The binder covered a surface of small ribosomal subunit protein eS24 where a helical stretch ran beside a β-strand. Methionine, leucine and isoleucine side chains made parts of this surface nonpolar, and acidic and basic residues lay among and around them.

Target sequence: MEVKNRKENNLLNRVEIEFEIHHSQKPTPSRKEMINSVAKAEPGSKSELIVLKRVNTRFGQALTTGFAHVYSDIDSLKNTEMEYMINRHSSGEEEEMPPEGDESGGEE

Starting nanobody (VHH) sequence: QVQLVESGGGMVQPGGSLRLSCAASGFTSNLALESWVRRAPGKGPEWVSYILVSISDTDYADSVKGRFTISRDNAKNTLYLQMNSLKPEDTALYYCARMELDSPYEDAGIWGQGTQVTVSS

This is the structural model for those sequences.
Amino acid sequence: MEVKNRKENNLLNRVEIEFEIHHSQKPTPSRKEMINSVAKAEPGSKSELIVLKRVNTRFGQALTTGFAHVYSDIDSLKNTEMEYMINRHSSGEEEEMPPEGDESGGEE
Amino acid sequence: QVQLVESGGGMVQPGGSLRLSCAASGFTSNLALESWVRRAPGKGPEWVSYILVSISDTDYADSVKGRFTISRDNAKNTLYLQMNSLKPEDTALYYCARMELDSPYEDAGIWGQGTQVTVSS
Repeated sequence: MEVKNRKENNLLNRVEIEFEIHHSQKPTPSRKEMINSVAKAEPGSKSELIVLKRVNTRFGQALTTGFAHVYSDIDSLKNTEMEYMINRHSSGEEEEMPPEGDESGGEE
Repeated sequence: QVQLVESGGGMVQPGGSLRLSCAASGFTSNLALESWVRRAPGKGPEWVSYILVSISDTDYADSVKGRFTISRDNAKNTLYLQMNSLKPEDTALYYCARMELDSPYEDAGIWGQGTQVTVSS
């Protein structure tokens, strides 16, 4: 796993991580494996406080890229992530479309 | 995909008790935050309680602390809310919700249909 960008957000008590995983000759990483890899890359983090925000796999390149929020405490996670979820549900906005599966459009 | 089904709502007198259940169908992981959210008539949503499933960490809204207890049977994938000393202001449609920490396209979360709790004499 390679960390491409790391930003501390002290207002929201989280670290924002962009990462890449090259998995030639291996299966696409599970989301649990990705969370564990983020936890190893961010010393002192707790895997139960890591939220995956975006994950994309470029099958032809055996490359998975992702973005994660690493919270320092549960209240910060709840106040940001769960409040967003509740507000979207309550406003009648639909959740985003399901993943389209493998996004192999980068096979040039 | 996980589906949530609430049950256990009903009518009860003030001071009474109810136990809500939320059964998850489908495969679930412990990388989740599960919660109870309620909506009283004509009001916006109010979170009631949550559990961080992996470590069983829990908390409550101040309005229900000491009266409500959240718990989970991990073998049955079922979330519970024990509600004691019920008051008329607890009257609401109670939803269970699940945020999967490892599923990025489910930012809106997984919601049940709600179960009605009515507290009146």

Residues are numbered sequentially along each chain, not by an antibody scheme. All structures and binding outcomes described here were predicted by computation, and none was measured. Each mutant was made from the best design so far, called the parent.

## Mutant 1: M99R

M99, in the binder's CDR3, rested against target E81 and M85. Changing it to arginine had a positive predicted effect, and the mutant became the parent. R99 kept the M85 contact and formed a salt bridge with E81, although it lay near the like charge of target K53, which lost its bridge to binder D107. Engaging E81 more strongly probably outweighed that cost.

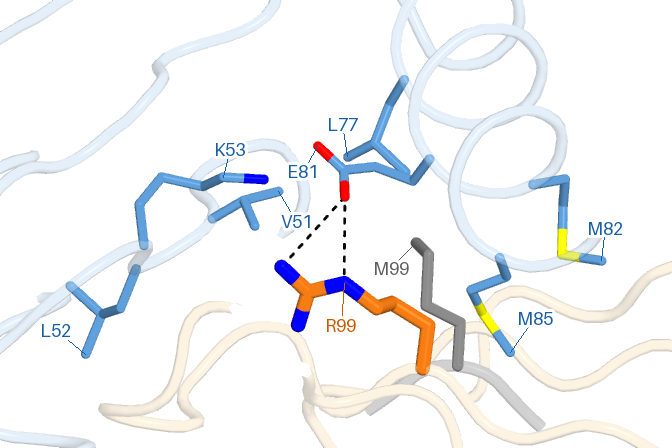
M99R beside target K53, E81 and M85, with the old side chain gray, the new one orange and target residues blue. In every panel, a dashed line is a polar contact in that particular model; only those that persist from model to model count as bonds in the text.

## Mutant 2: I55F

In CDR2, I55 lay against target E48. With phenylalanine there, the predicted effect was strongly negative. No reliable binding arrangement emerged, so crowding by the larger ring remained only a guess.

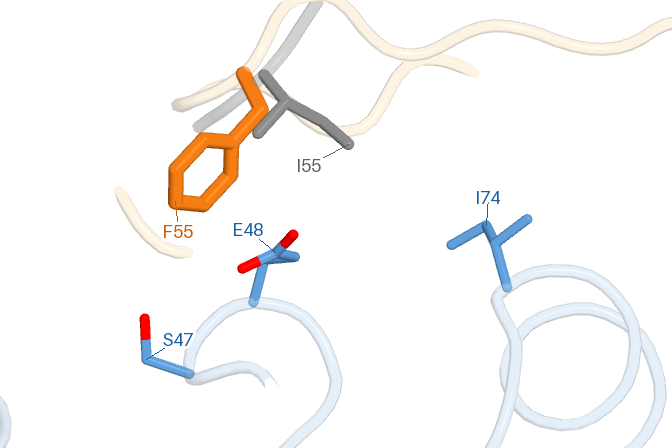
I55F near target S47, E48 and I74.

## Mutant 3: D102E

D102 of CDR3 touched target I35 and R31, forming a salt bridge with the latter. Lengthening it to glutamate had a large negative predicted effect. The complex could not be modelled with confidence. Since the charge was unchanged, side-chain length may have mattered.

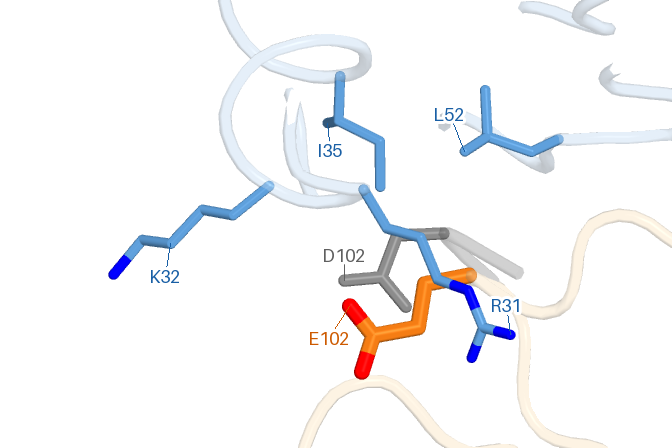
D102E with target R31, K32 and I35.

## Mutant 4: L31N+G109V

Binder L31 in CDR1 grazed target I35, and G109 in CDR3 only just reached target M85. The predicted effect of changing both was strongly negative. The binder's placement became uncertain, leaving no contacts to show which change was responsible.

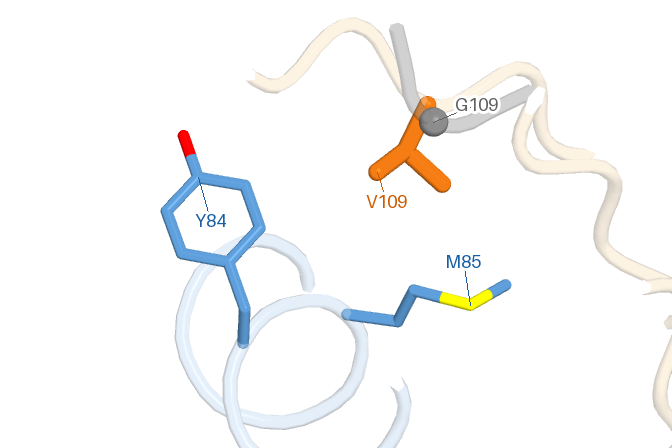
G109V beside target Y84 and M85.

## Mutant 5: L31H

The same CDR1 leucine, with its marginal contact to target I35, was changed to histidine. The predicted effect was positive, and H31 was carried forward. It packed against target I35 and E48 and hydrogen-bonded to the backbone of target I50. A ring able to both pack and hydrogen-bond probably suited this partly polar site.

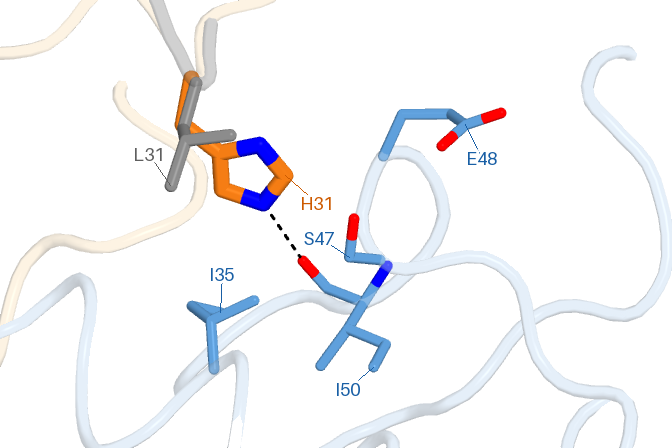
L31H among target I35, E48 and I50.

## Mutant 6: H31S+G109V

Serine replaced the histidine that contacted target I35, E48 and I50, while valine replaced the glycine skirting target M85. Together they had a strongly negative predicted effect. V109 packed against M85, but S31 held no lasting contact, and binder Y50, L101 and W111 each lost a nonpolar partner. Serine was plausibly too short to stand in for histidine, although neither change was isolated.

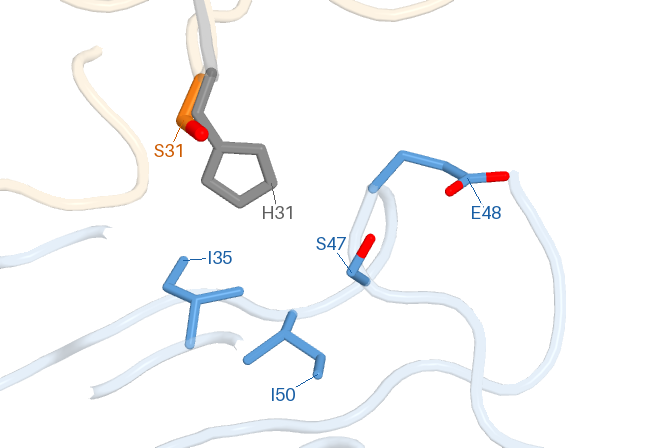
H31S with target I35, E48 and I50.

## Mutant 7: Y50F+L101V+D102S

Y50 in CDR2 lay on target I74 and K78. In CDR3, L101 touched target V51 and L77 and made a backbone-to-backbone hydrogen bond with target L52, while D102 paired with target R31. For the triple change, the predicted effect was sharply negative. No dependable complex resulted, so the losses of a hydroxyl, some nonpolar reach and a charge could not be weighed separately.

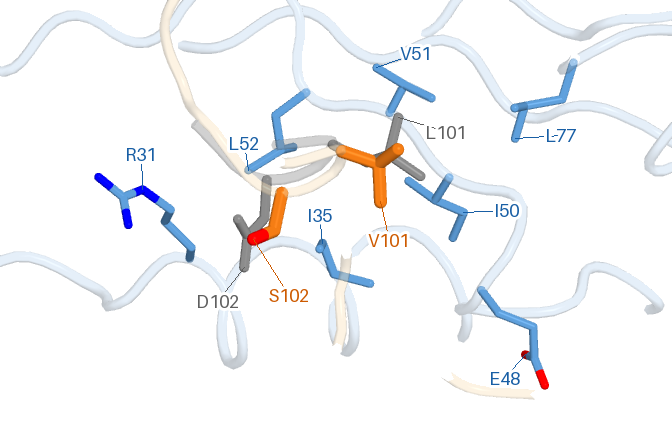
L101V+D102S near target R31, V51, L52 and L77.

## Mutant 8: D57Y+G109D

D57 in CDR2 touched target I74, and G109 still brushed target M85. This pair had a positive predicted effect and entered the parent. Y57 stayed on I74, D109 packed against M85 and formed a salt bridge with target R88, and binder R99 gained a hydrogen bond to the backbone of target L52. The new charge pair may have helped, as may putting a ring in place of an acid beside nonpolar I74.

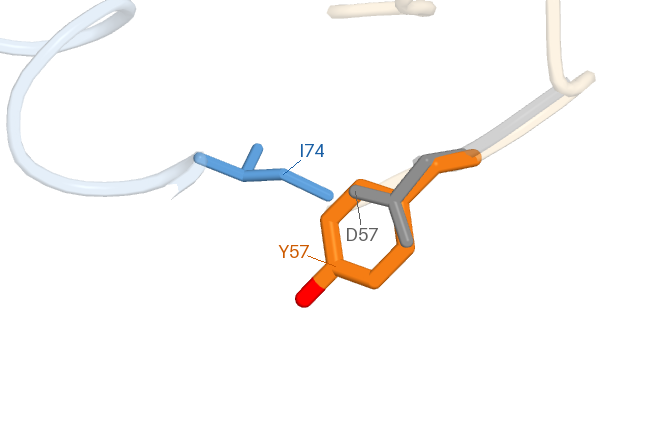
D57Y beside target I74.

## Mutant 9: D109V

Binder D109, in contact with target M85 and R88, was changed to valine. Here the predicted effect was negative. Valine retained M85, but the salt bridge disappeared, along with binder R99's hydrogen bond to the target backbone. The carboxylate therefore seemed to offer something that packing alone did not.

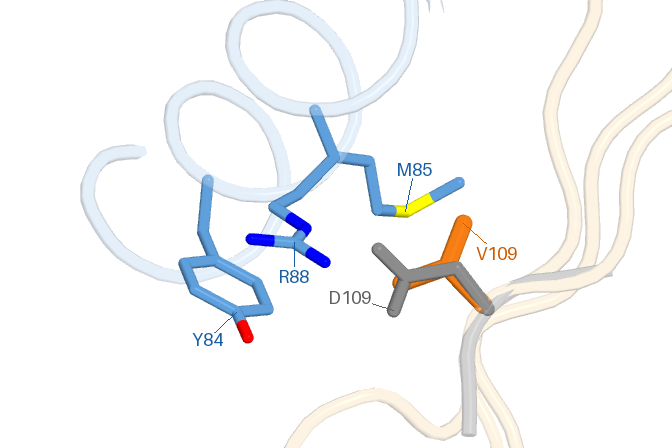
D109V with target Y84, M85 and R88.

## Mutant 10: L101V+Y105R

Both changes fell in CDR3, where L101 met target V51, L52 and L77, and Y105 skimmed target K53. Their predicted effect was strongly negative. The binder could not be placed reliably. A β-branched valine might have disturbed the backbone pairing, or arginine might have been repelled by K53.

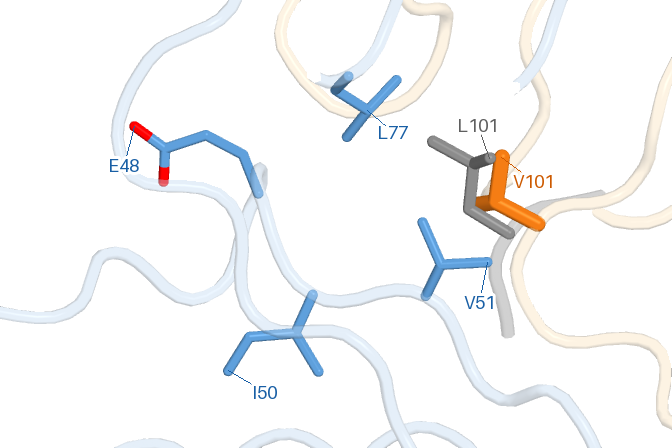
L101V near target I50, V51 and L77.

## Mutant 11: Y50H+S54D+D102E

In CDR2, Y50 covered target I74 and K78, and S54 lay at the fringe of target E48. In CDR3, D102 contacted target R31 and I35. A large negative predicted effect followed the three changes. H50 touched target K78 and M82 but not I74, and D54 remained marginal. E102 kept packing and a backbone hydrogen bond with R31 but lost the salt bridge and I35. Any of these losses could have contributed.

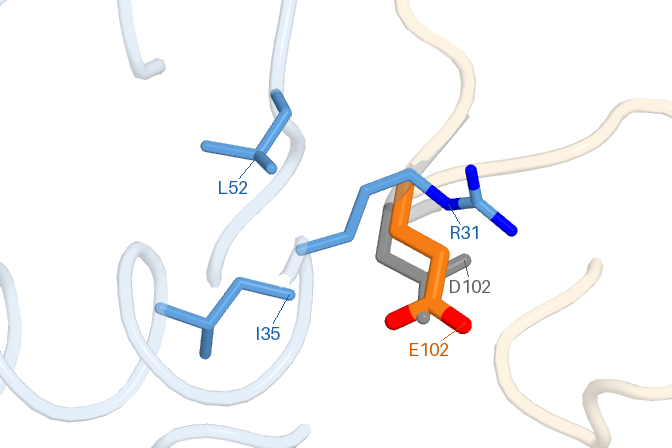
D102E beside target R31, I35 and L52.

## Mutant 12: L52K

The binder's own L52, in CDR2, sat against target E48 and I74. Lysine produced a strongly negative predicted effect. Instead of pairing with E48, it ended up grazing target H89 as the binder shifted, and framework W47 lost target K78 and M82. Leucine's nonpolar packing had probably helped to set the binder's orientation.

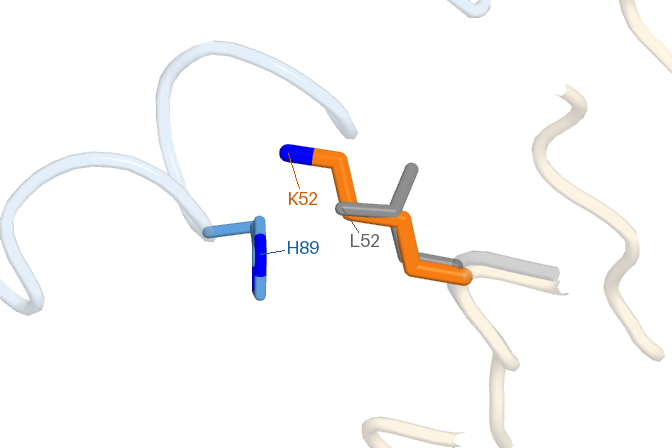
L52K near target H89, with the old binder laid onto the new pose.

## Mutant 13: S54H+L101Y

Aromatic rings replaced S54, at the edge of target E48, and L101, which lay on target V51 and L77. The predicted effect was heavily negative. There was no trustworthy complex to explain it, although tyrosine may have been too bulky for the leucine's place beside the strand.

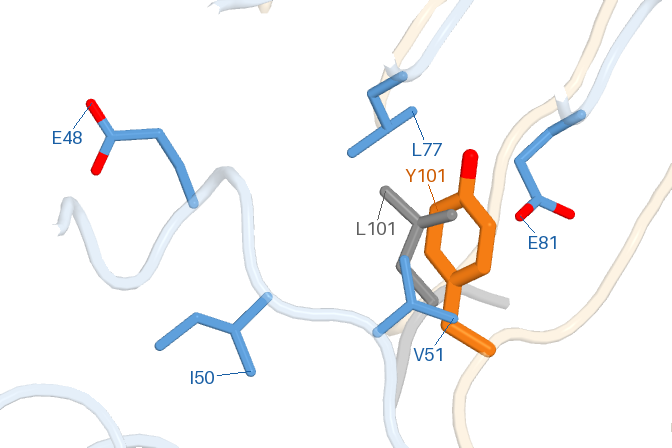
L101Y among target V51, L77 and E81.

## Mutant 14: R99L+E100S+E106P

Three CDR3 residues formed salt bridges with the target: R99 with E81, E100 with R31, and E106 with R54. R99 also lay close to target K53 and R88. Replacing all three had a positive predicted effect, and this mutant became the parent. L99 packed against target E81 and M85, while S100 and P106 made no steady contact. Binder L33 gained target K78 and binder A97 gained M85, but D102 lost its salt bridge.

Exposed salt bridges often contribute little, because charged groups must shed water to pair. Relief of repulsion at position 99 or stiffening of the loop by proline may have outweighed them, but no single change could be credited.

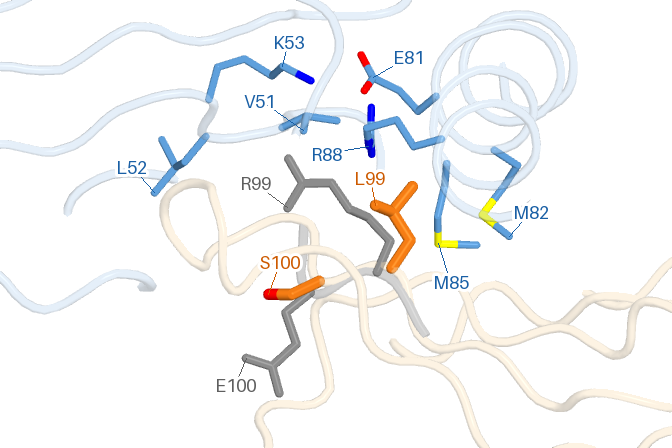
R99L+E100S with target K53, E81, M85 and R88.

## Mutant 15: L33W

L33 of CDR1 rested on target K78 and M82. For tryptophan, the predicted effect was strongly negative. W33 kept both contacts and added target L77, while binder Y50 lost target I74. The large ring may have crowded its neighbours.

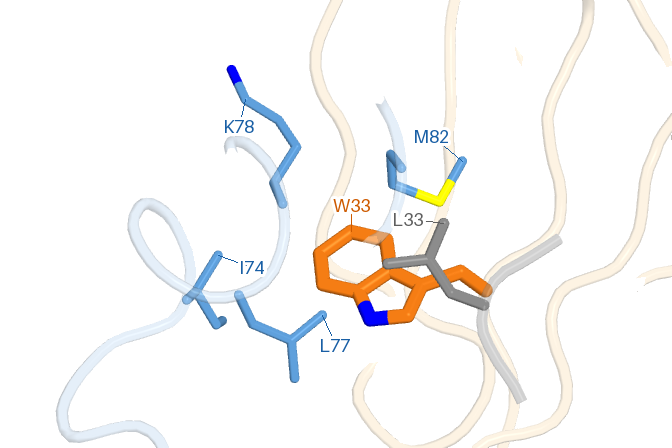
L33W among target I74, L77, K78 and M82.

## Mutant 16: L33Y

Tyrosine was placed at the same site, where leucine met target K78 and M82. It too had a large negative predicted effect. Y33 additionally reached target I74 and L77, so the contacts did not explain the result. Taken with tryptophan, it suggested that a large aromatic ring fitted poorly here.

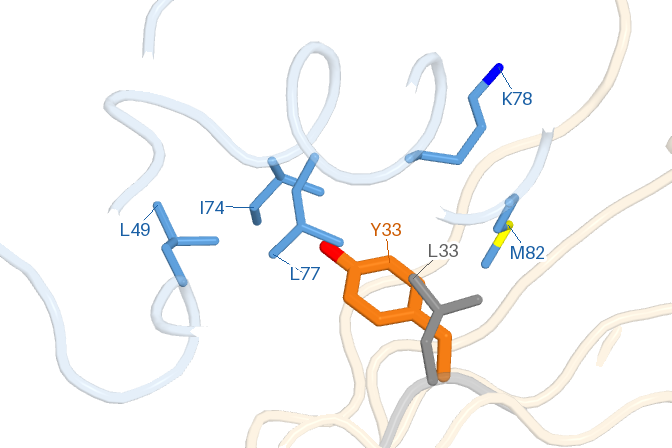
L33Y beside target I74, L77, K78 and M82.

## Mutant 17: L101I+D102W

Binder L101 lay along target V51, L52 and L77, and D102 held target R31 through packing and a backbone hydrogen bond. Changing the two gave a strongly negative predicted effect. No convincing complex was obtained. Branching at 101 or bulk at 102 could have distorted this part of CDR3.

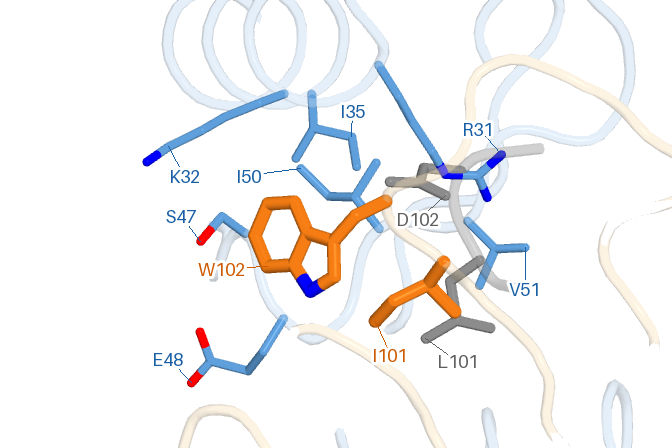
L101I+D102W near target R31, I35, I50 and V51.

## Mutant 18: Y50E+P106E

Y50 spanned target I74 and K78, whereas P106 in CDR3 had no steady partner. With glutamate at both positions, the predicted effect was sharply negative. E50 formed a salt bridge with K78 and touched target M82 but left I74, and E106 scarcely reached target R88. Binder H31, W47 and L52 each lost a contact. The new charge pair apparently could not replace the tyrosine's packing, although removing the proline may also have mattered.

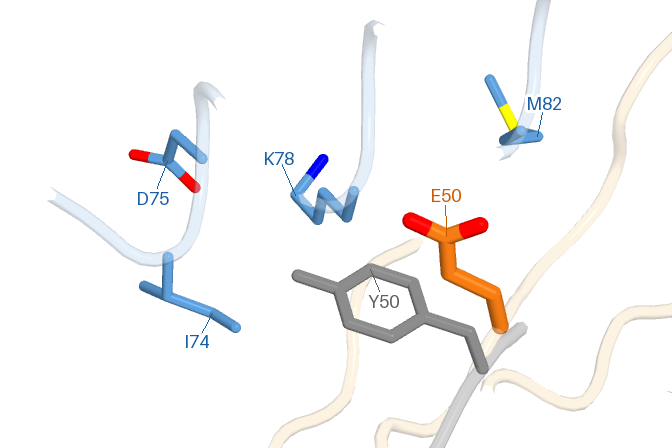
Y50E with target I74, D75, K78 and M82.

## Mutant 19: L99V

L99 in CDR3 contacted target E81 and M85. Shortening it to valine had a negative predicted effect. V99 kept M85 but no longer reached E81, and binder L52 lost target E48. Methionine, arginine and leucine had all spanned E81 and M85, which suggested that reach mattered here.

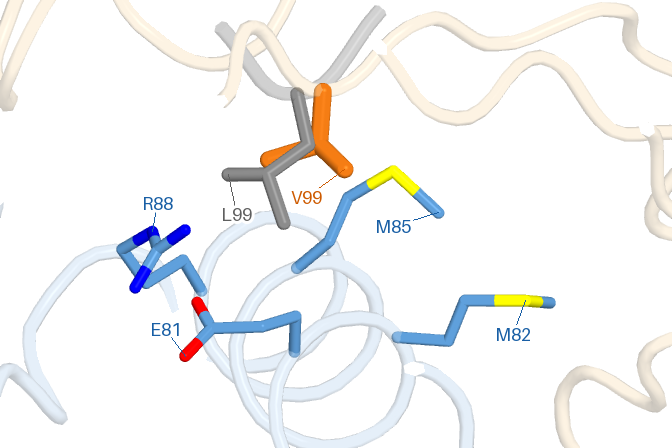
L99V beside target E81, M82 and M85.

## The resulting design

Mutant 14 was the best overall, with predicted binding far better than that of the starting nanobody. It carried L31H+D57Y+M99L+E100S+E106P+G109D.

Final sequence: QVQLVESGGGMVQPGGSLRLSCAASGFTSNHALESWVRRAPGKGPEWVSYILVSISYTDYADSVKGRFTISRDNAKNTLYLQMNSLKPEDTALYYCARLSLDSPYPDADIWGQGTQVTVSS

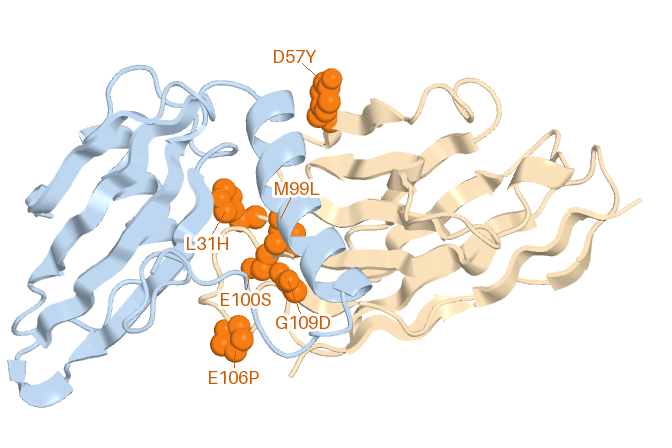
The whole final complex, with the target pale blue, the binder pale orange and side chains that differ from the start as orange spheres.

## What the target wanted from a binder

The predictions favored nonpolar and aromatic side chains over the target's helical surface. Binder L33, W47, Y50, L52 and Y57 covered target I74, K78 and M82, while binder V37, P45, Y95, A97 and W111 covered target M85, I86 and H89. The framework residues among these were never varied. Along the target strand, the favored arrangement had histidine at binder position 31 and leucine at 101, each hydrogen-bonded to the target backbone. The predictions also favored aspartate at 102 beside target R31, aspartate at 109 facing target R88, and a side chain at 99 long enough to reach target E81 and M85, which did not have to be charged.

Single changes argued against aromatic rings at binder positions 33 and 55, lysine at 52, glutamate at 102, and valine at 99 or 109. Replacements of binder Y50 and L101 were always disfavored, though they were tried only alongside other changes. Extra contacts or salt bridges did not reliably improve predicted binding, and side chains sized to preserve the surrounding packing appeared to matter more.